User: A helical proline sits among the many acidic residues of this site on a TIGR01741 family protein from Bacillota. The binder is a 66-residue minibinder.

Target: MEQQMNDLYREIAETINQLIPEDWEDFYFNGEVENGEGGVFFFFRPKNGSEYIYSLDIPNRYDVKDEYDQLEAKLFEVTNDLKNLFLENGQEPWFSITMKLTSEGKLNIEYDYTKWRESNFGPSDRLEYWESKYLNTVPQDETDRIKMDKMREFEGYV

Starting binder: SKKERRRRNIRRLITYIEYYKNDRRAILKRLAEAGGEEAEEIKEELKQLEENFKKEAAKQLKEIAQ

Modelled complex:
């Protein structure tokens, strides 16, 4: 299992590297997958850049639509393969995986086991919450702050 | 800032649409392999997905327009 996990981590990272259209300093990847449902995304920081660029903006920002779609589909598929590897080995299924990788090769993997599908929080809410956790974004207004607090409470309910 | 708020709201909508497309594809795949009562249940699941998407997408578009 560990060998297969590491192979899939490498494939995820290599696919993301192919998706990024310029030199980069680091990226954060997130995958929420369950039986072909869910989605994947990443944010990367360009070399010498201070801001993270959202992966789904890349096709329009860099004008690379066709090649991007194929690689993104591969990223989603590999992430589903990783989830299936856990299931096939009788491991507790995670809700999402977050991968951080630096250009120096420093890798960090975190799994989220929160039962978000039992909540009323949708993909947009979860993206906002994820950004606050990993990219240190602040709530846009009081409504967002209350929502983030409720999501934090839900996550800590476990 | 207003520019950052708009950008974040657009990201949230793009993400929601992507998840919707993946979910829809997965449901349609199950429907293609189903028959009878199971197929009718999957059709209702799909209908609910479409209604939720229309409602949520409209809400998010309003937020972006603000």
């Amino acid at each position: 299992m560990e060998q297969q996990m590491n192979d899939l981590y490498r494939e995820i990272a290599e696919t993301i590297n192919q998706l990024i259209p310029e030199d980069w300093e680091d990226f954060y990847f997130n995958g929420e997958v369950e039986n072909g449902e869910g989605g994947v995304f990443f944010f990367f920081r360009p070399k010498n850049g201070s801001e993270y660029i959202y992966s789904l903006d890349i096709p329009n920002r860099y004008d690379v639509k066709d090649e991007y779609d194929q690689l993104e589909a591969k990223l989603f598929e590999v992430t589903n393969d990783l989830k299936n590897l856990f299931l096939e080995n009788g491991q507790e299924p995670w809700f999402s995986i977050t991968m951080k990788l630096t250009s120096e090769g420093k890798l960090n993997i975190e799994y989220d086991y929160t039962k978000w599908r039992e909540s009323n929080f949708g993909p947009s809410d979860r993206l906002e919450y994820w950004e606050s956790k990993y990219l240190n974004t602040v709530p846009q207004d009081e409504t967002d702050r209350i929502k983030m607090d409720k999501m934090r409470e839900f996550e800590g309910y476990v | 800032s207003k520019k950052e708020r708009r950008r974040r709201n657009i990201r949230r909508l793009i993400t929601y649409i992507e998840y919707y497309k993946n979910d829809r594809r997965a449901i349609l795949k199950r429907l293609a392999e189903a028959g009878g009562e199971e197929a009718e249940e999957i059709k209702e699941e799909l209908k609910q997905l479409e209604e939720n998407f229309k409602k949520e997408a409209a809400k998010q578009l309003k937020e972006i327009a603000q």

How does it dock?

Model: Mainly through its first helix, which passes the target's Pro123. Every structure and outcome here is computed, and nothing is measured.

User: The binder's Asn9 hydrogen-bonds to the target's Gln140. With N9R, which way does predicted binding move?

Model: Upward, most likely. Arg9 forms salt bridges with the target's Asp141 and Asp144, so a long, positive side chain probably suits this acidic patch. This candidate becomes the current lead.

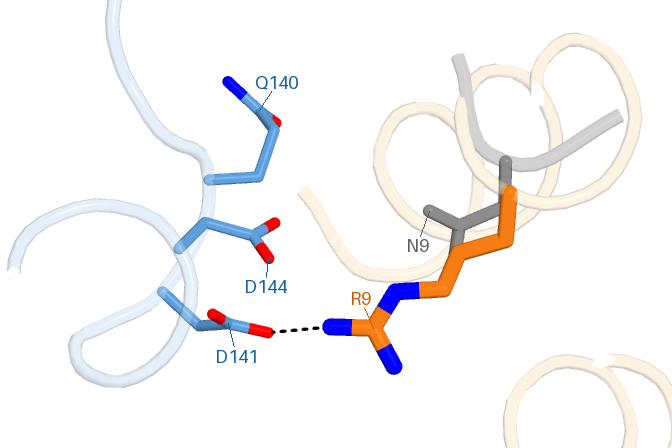
N9R near Gln140, Asp141 and Asp144, with the old side chain gray, the new one orange and target residues blue. Dashes in these pictures mark polar contacts in a single prediction; some don't hold up in repeat predictions, and the text doesn't count them.

User: Asp23 lies against the target's like-charged Glu37 and hydrogen-bonds to Gly38's backbone. How would you rate D23N?

Model: Neutral, by prediction. Asn23 keeps both contacts without the charge, suggesting the repulsion costs little.

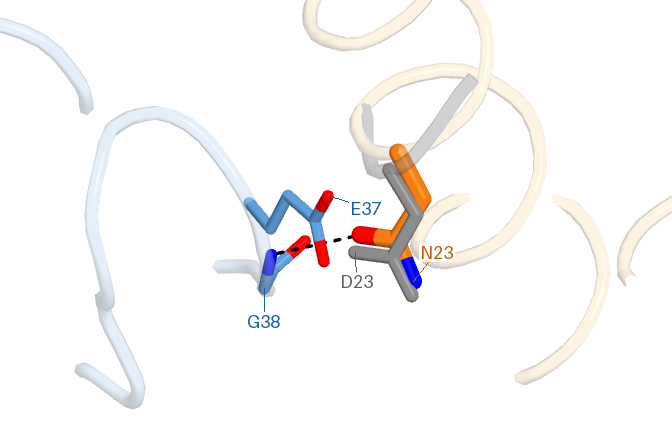
D23N beside the target's Glu37 and Gly38.

User: Ile14 rests on the target's Leu56. Does I14V improve binding?

Model: No, it is predicted to be roughly neutral. The smaller valine still reaches Leu56.

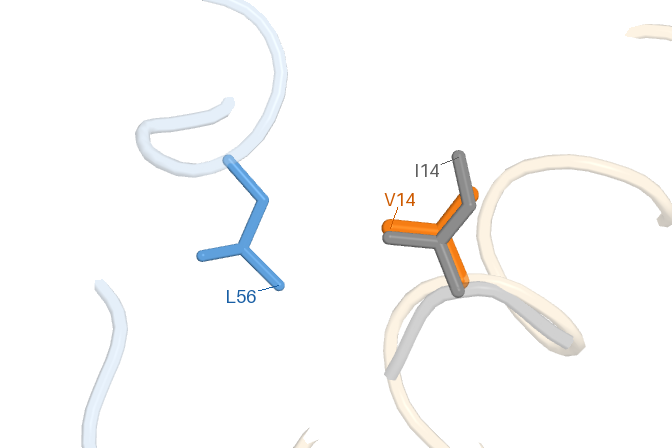
I14V beside the target's Leu56.

User: Arg8 touches the target's Thr137 and Gln140 and hydrogen-bonds to Val138's backbone. Would binding suffer with R8K?

Model: No, it is expected to hold steady. Lys8 keeps only Gln140 among those partners, but a new salt bridge with the target's Glu131 may compensate.

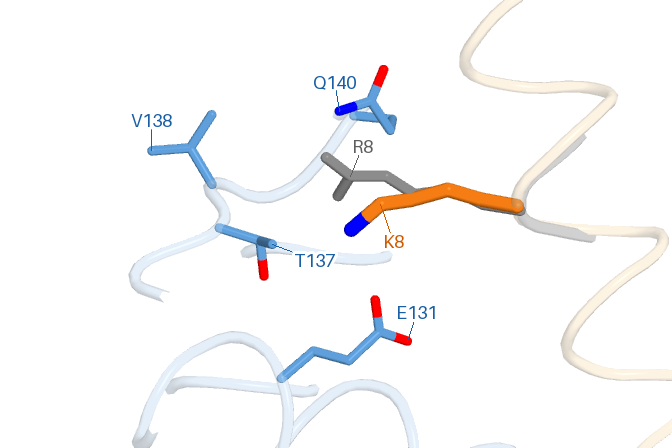
R8K among the target's Glu131, Thr137, Val138 and Gln140.

User: Back at Asp23, next to the target's Glu37 and Gly38, where does D23K take binding?

Model: Probably nowhere; the prediction stays flat. Lys23 touches Glu37 without forming a salt bridge and loses the Gly38 hydrogen bond. Binder residues Arg5 and Arg9 also give up some charge pairing.

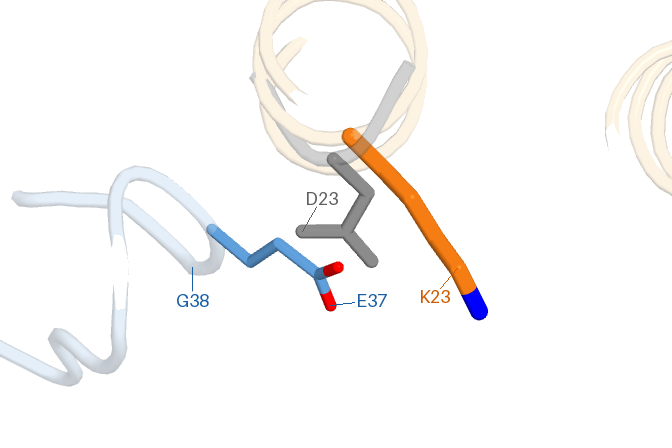
D23K beside the target's Glu37 and Gly38.

User: How do you rate R8E, again replacing the arginine that contacts the target's Thr137, Val138 and Gln140?

Model: Harmful, the predictions suggest. Glu8 retains only Gln140. Since lysine is tolerated, the likely problem is negative charge facing an acidic surface.

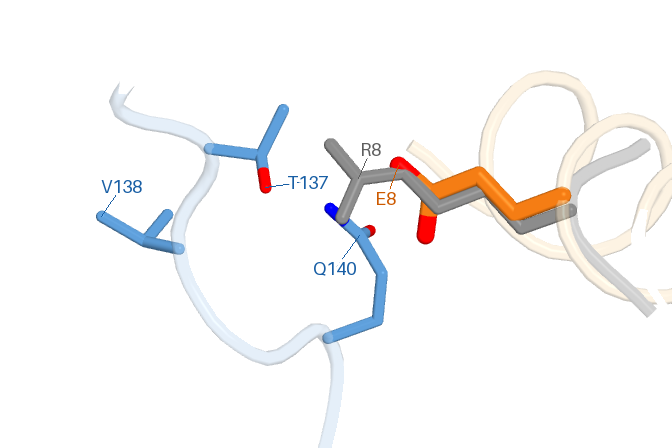
R8E near the target's Thr137, Val138 and Gln140.

User: Does D23H improve on the aspartate's contacts with the target's Glu37 and Gly38?

Model: No, predicted binding is about the same. His23 hydrogen-bonds to Glu37 instead of Gly38. This position seems largely indifferent to charge, and the current lead still carries only N9R.

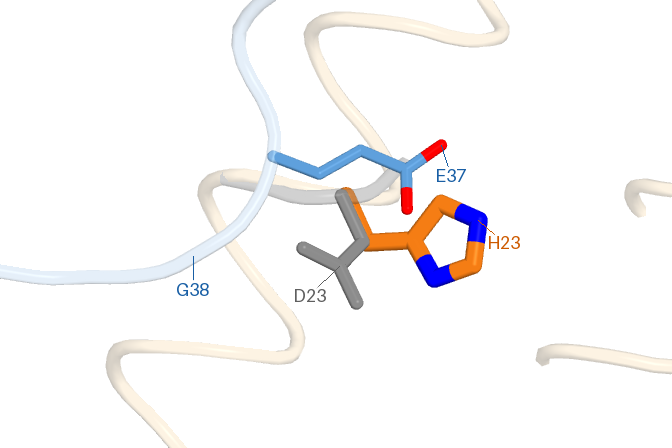
D23H beside the target's Glu37 and Gly38.

User: Tyr19 lies against the target's Glu32, Gly38, Gly39 and Pro123. Would binding suffer with Y19F?

Model: No, it is predicted to improve, making this the current lead. Phe19 keeps the same neighbors, so contacts alone don't explain the gain. The hydroxyl bonds to Glu32 in some models but not steadily in the previous lead, and perhaps it is costly to bury.

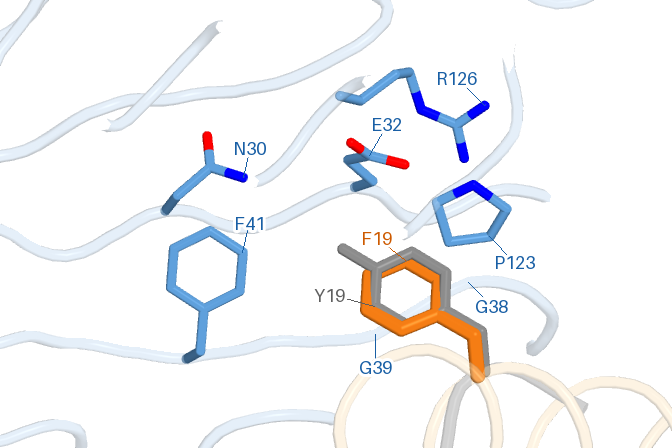
Y19F among the target's Glu32, Gly38, Gly39 and Pro123.

User: With Phe19 covering those same target residues, which way does F19L move binding?

Model: Sharply downward in the prediction. No reliable bound arrangement emerges, so there are no new contacts to describe. A flat ring may cover the glycines and proline in a way that branched leucine cannot.

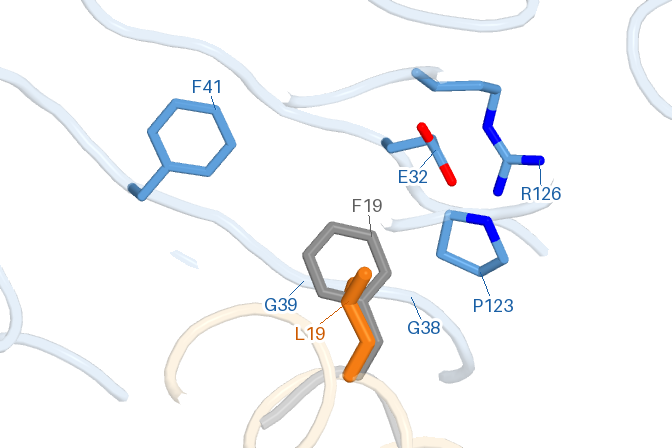
F19L with the target's Glu32, Gly38, Gly39 and Pro123.

User: Ile14 now touches the target's Tyr54 as well as Leu56. How does I14V rate here?

Model: Most likely neutral, as modelled. Valine keeps Leu56 and loses Tyr54, a contact that apparently adds little.

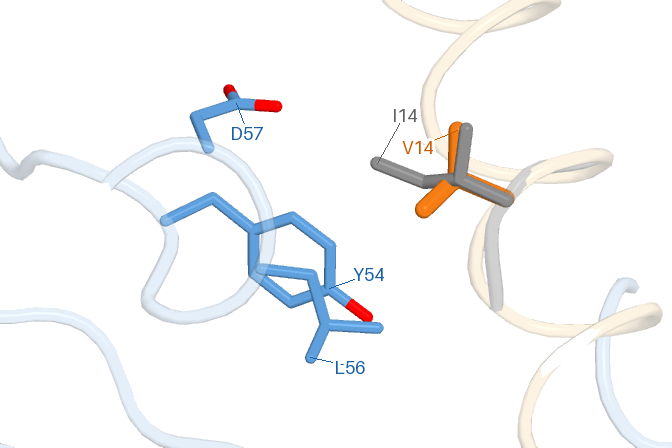
I14V near the target's Tyr54 and Leu56.

User: Arg5 leans on the target's Gln140 and forms a salt bridge with Asp141. Does R5K improve binding?

Model: No, the computed result is roughly neutral. Lys5 preserves both contacts, and its backbone hydrogen-bonds to Gln140. Either positive side chain seems to serve.

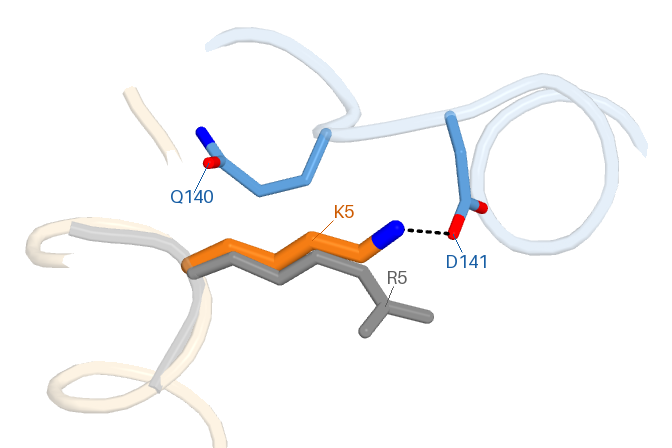
R5K beside the target's Gln140 and Asp141.

User: Tyr16 sits against the target's Pro123. Would binding suffer with Y16F?

Model: No, it is expected to hold steady. Phe16 meets the proline too, so the hydroxyl appears dispensable. The current lead remains N9R plus Y19F.

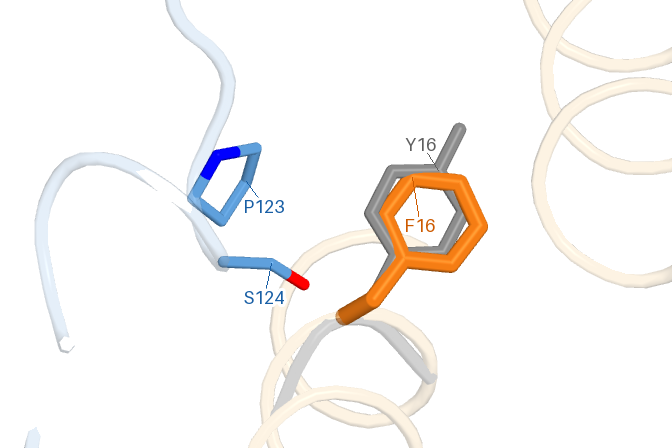
Y16F near the target's Pro123 and Ser124.

User: Take R5K, R11K, E18Y and Y20F together. On the target, Arg5 contacts Gln140 and Asp141, while Arg11 touches Phe43, Tyr54 and Leu127 and pairs with Glu131. Glu18 rests on Leu56 near like-charged Glu72, and Tyr20 has no steady partner. Which way does binding move?

Model: Upward, by prediction, and all four substitutions enter the current lead. Tyr18 lies against the target's Gly39, Leu56 and Glu72, hydrogen-bonding to Glu72 and Val40's backbone. The lysines keep the arginines' contacts except Phe43, and Phe20 stays off the target.

Elsewhere, the binder's Arg8 gains salt bridges with Glu128 and Asp144, and Arg12 with Asp125, while Arg9 loses Asp141. No single substitution can take the credit.

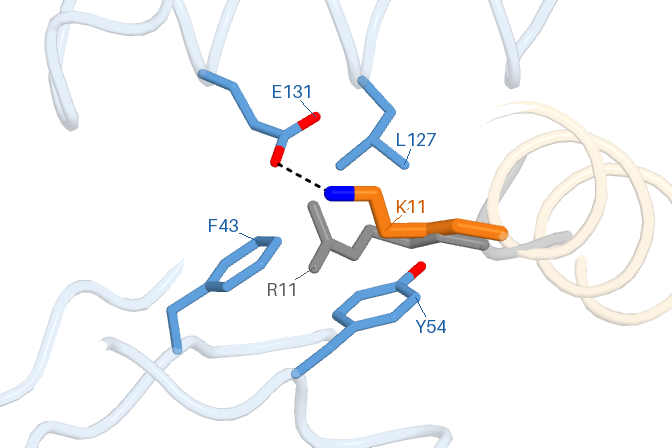
R11K among the target's Phe43, Tyr54, Leu127 and Glu131.

User: How would you rate R12A, T15I, Y18F and F19Y combined? Arg12 binds the target's Ser124, Asp125 and Glu128, and Thr15 hydrogen-bonds to Tyr54 and touches Leu127. Tyr18 has the contacts just described, and Phe19 now also reaches the target's Phe41.

Model: Very harmful, the predictions indicate. Ala12 keeps Ser124 but loses the salt bridges. Ile15 trades its hydrogen bond for nonpolar contact with Phe41 and Leu56. Phe18 stays in place without its hydrogen bonds, and Tyr19 bonds to Glu32 but leaves Phe41. Lost polar contacts and the restored hydroxyl at 19 could both contribute, but this candidate can't separate them.

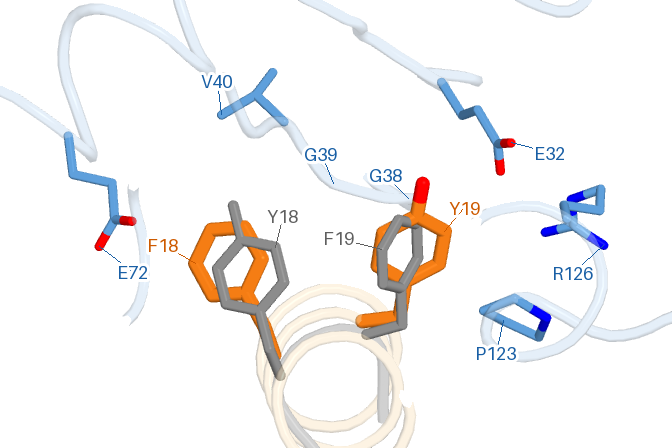
F19Y and Y18F near the target's Glu32, Gly39, Val40, Glu72 and Pro123.

User: Ile27 only grazes the target's Glu37. Does I27L improve binding?

Model: No, it is modelled as roughly neutral. Leucine is just as peripheral, so its shape probably matters little.

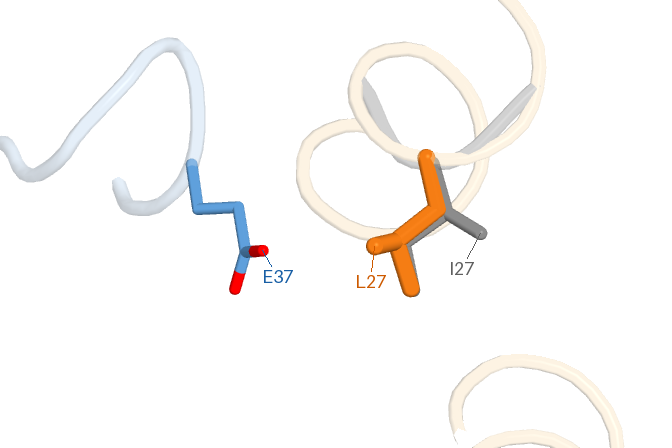
I27L near the target's Glu37.

User: Tyr18 contacts the target's Gly39, Val40, Leu56 and Glu72. Would binding suffer with Y18D?

Model: No, predicted binding holds steady. Asp18 keeps only Leu56 and puts negative charge near Glu72, while the binder's Asn22 picks up the target's Phe76. The contacts don't explain this tolerance, which cautions against crediting Tyr18 for the earlier gain.

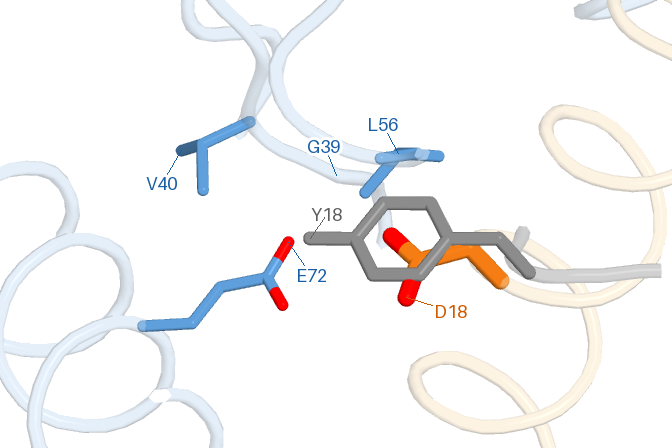
Y18D among the target's Gly39, Val40, Leu56 and Glu72.

User: Consider K11R, I14V, L28K and N52D together. Lys11 contacts the target's Tyr54, Leu127 and Glu131, Ile14 touches Tyr54, and Leu28 and Asn52 have no steady target contact. Where does binding go?

Model: Probably nowhere; the prediction is flat. Arg11 adds the target's Phe43, Val14 shifts to Leu56, and Lys28 and Asp52 stay clear. The interface substitutions are conservative, which may explain it. The current lead stays.

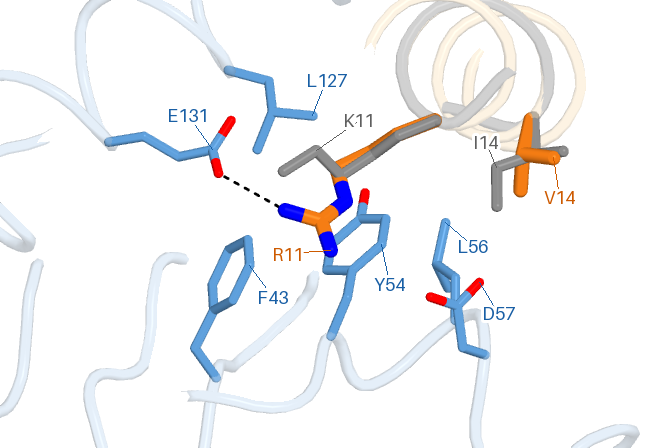
K11R and I14V near the target's Phe43, Tyr54, Leu56, Leu127 and Glu131.

User: Which design comes out best overall?

Model: The one carrying R5K, N9R, R11K, E18Y, Y19F and Y20F. It is predicted to bind far better than the start, with a confidently modelled interface.

Final binder: SKKEKRRRRIKRLITYIYFFKNDRRAILKRLAEAGGEEAEEIKEELKQLEENFKKEAAKQLKEIAQ

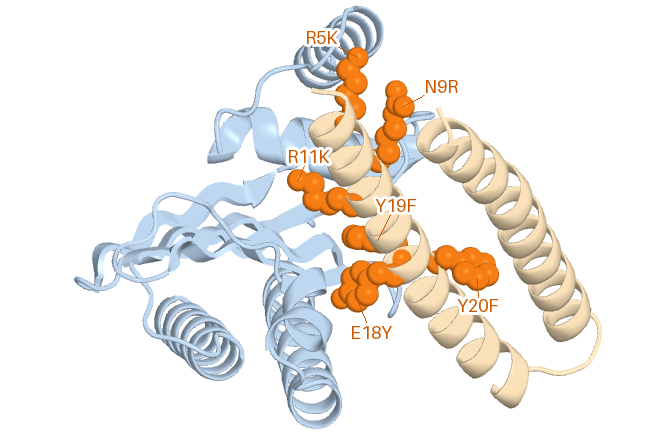
The final complex, with the target pale blue, the binder pale orange and side chains that differ from the start as orange spheres.

User: What does this target want from a binder?

Model: The predictions favor phenylalanine at binder position 19, over the target's Gly38, Gly39, Phe41 and Pro123. They also favor positive side chains facing the target's acidic patch. Lysine or arginine serves at 5, 8 and 11, and Arg12 pairs with Asp125 and Glu128. Arginine at 9 helps when introduced, though it has no steady contact in the final model.

Keeping Arg12 and Thr15 is prudent, although neither is tested alone. Position 14 accepts isoleucine or valine, 16 accepts tyrosine or phenylalanine, and 18, 23 and 27 tolerate the single substitutions tried. The predictions count against leucine at 19 above all, against glutamate at 8, and against combining R12A, T15I, Y18F and F19Y.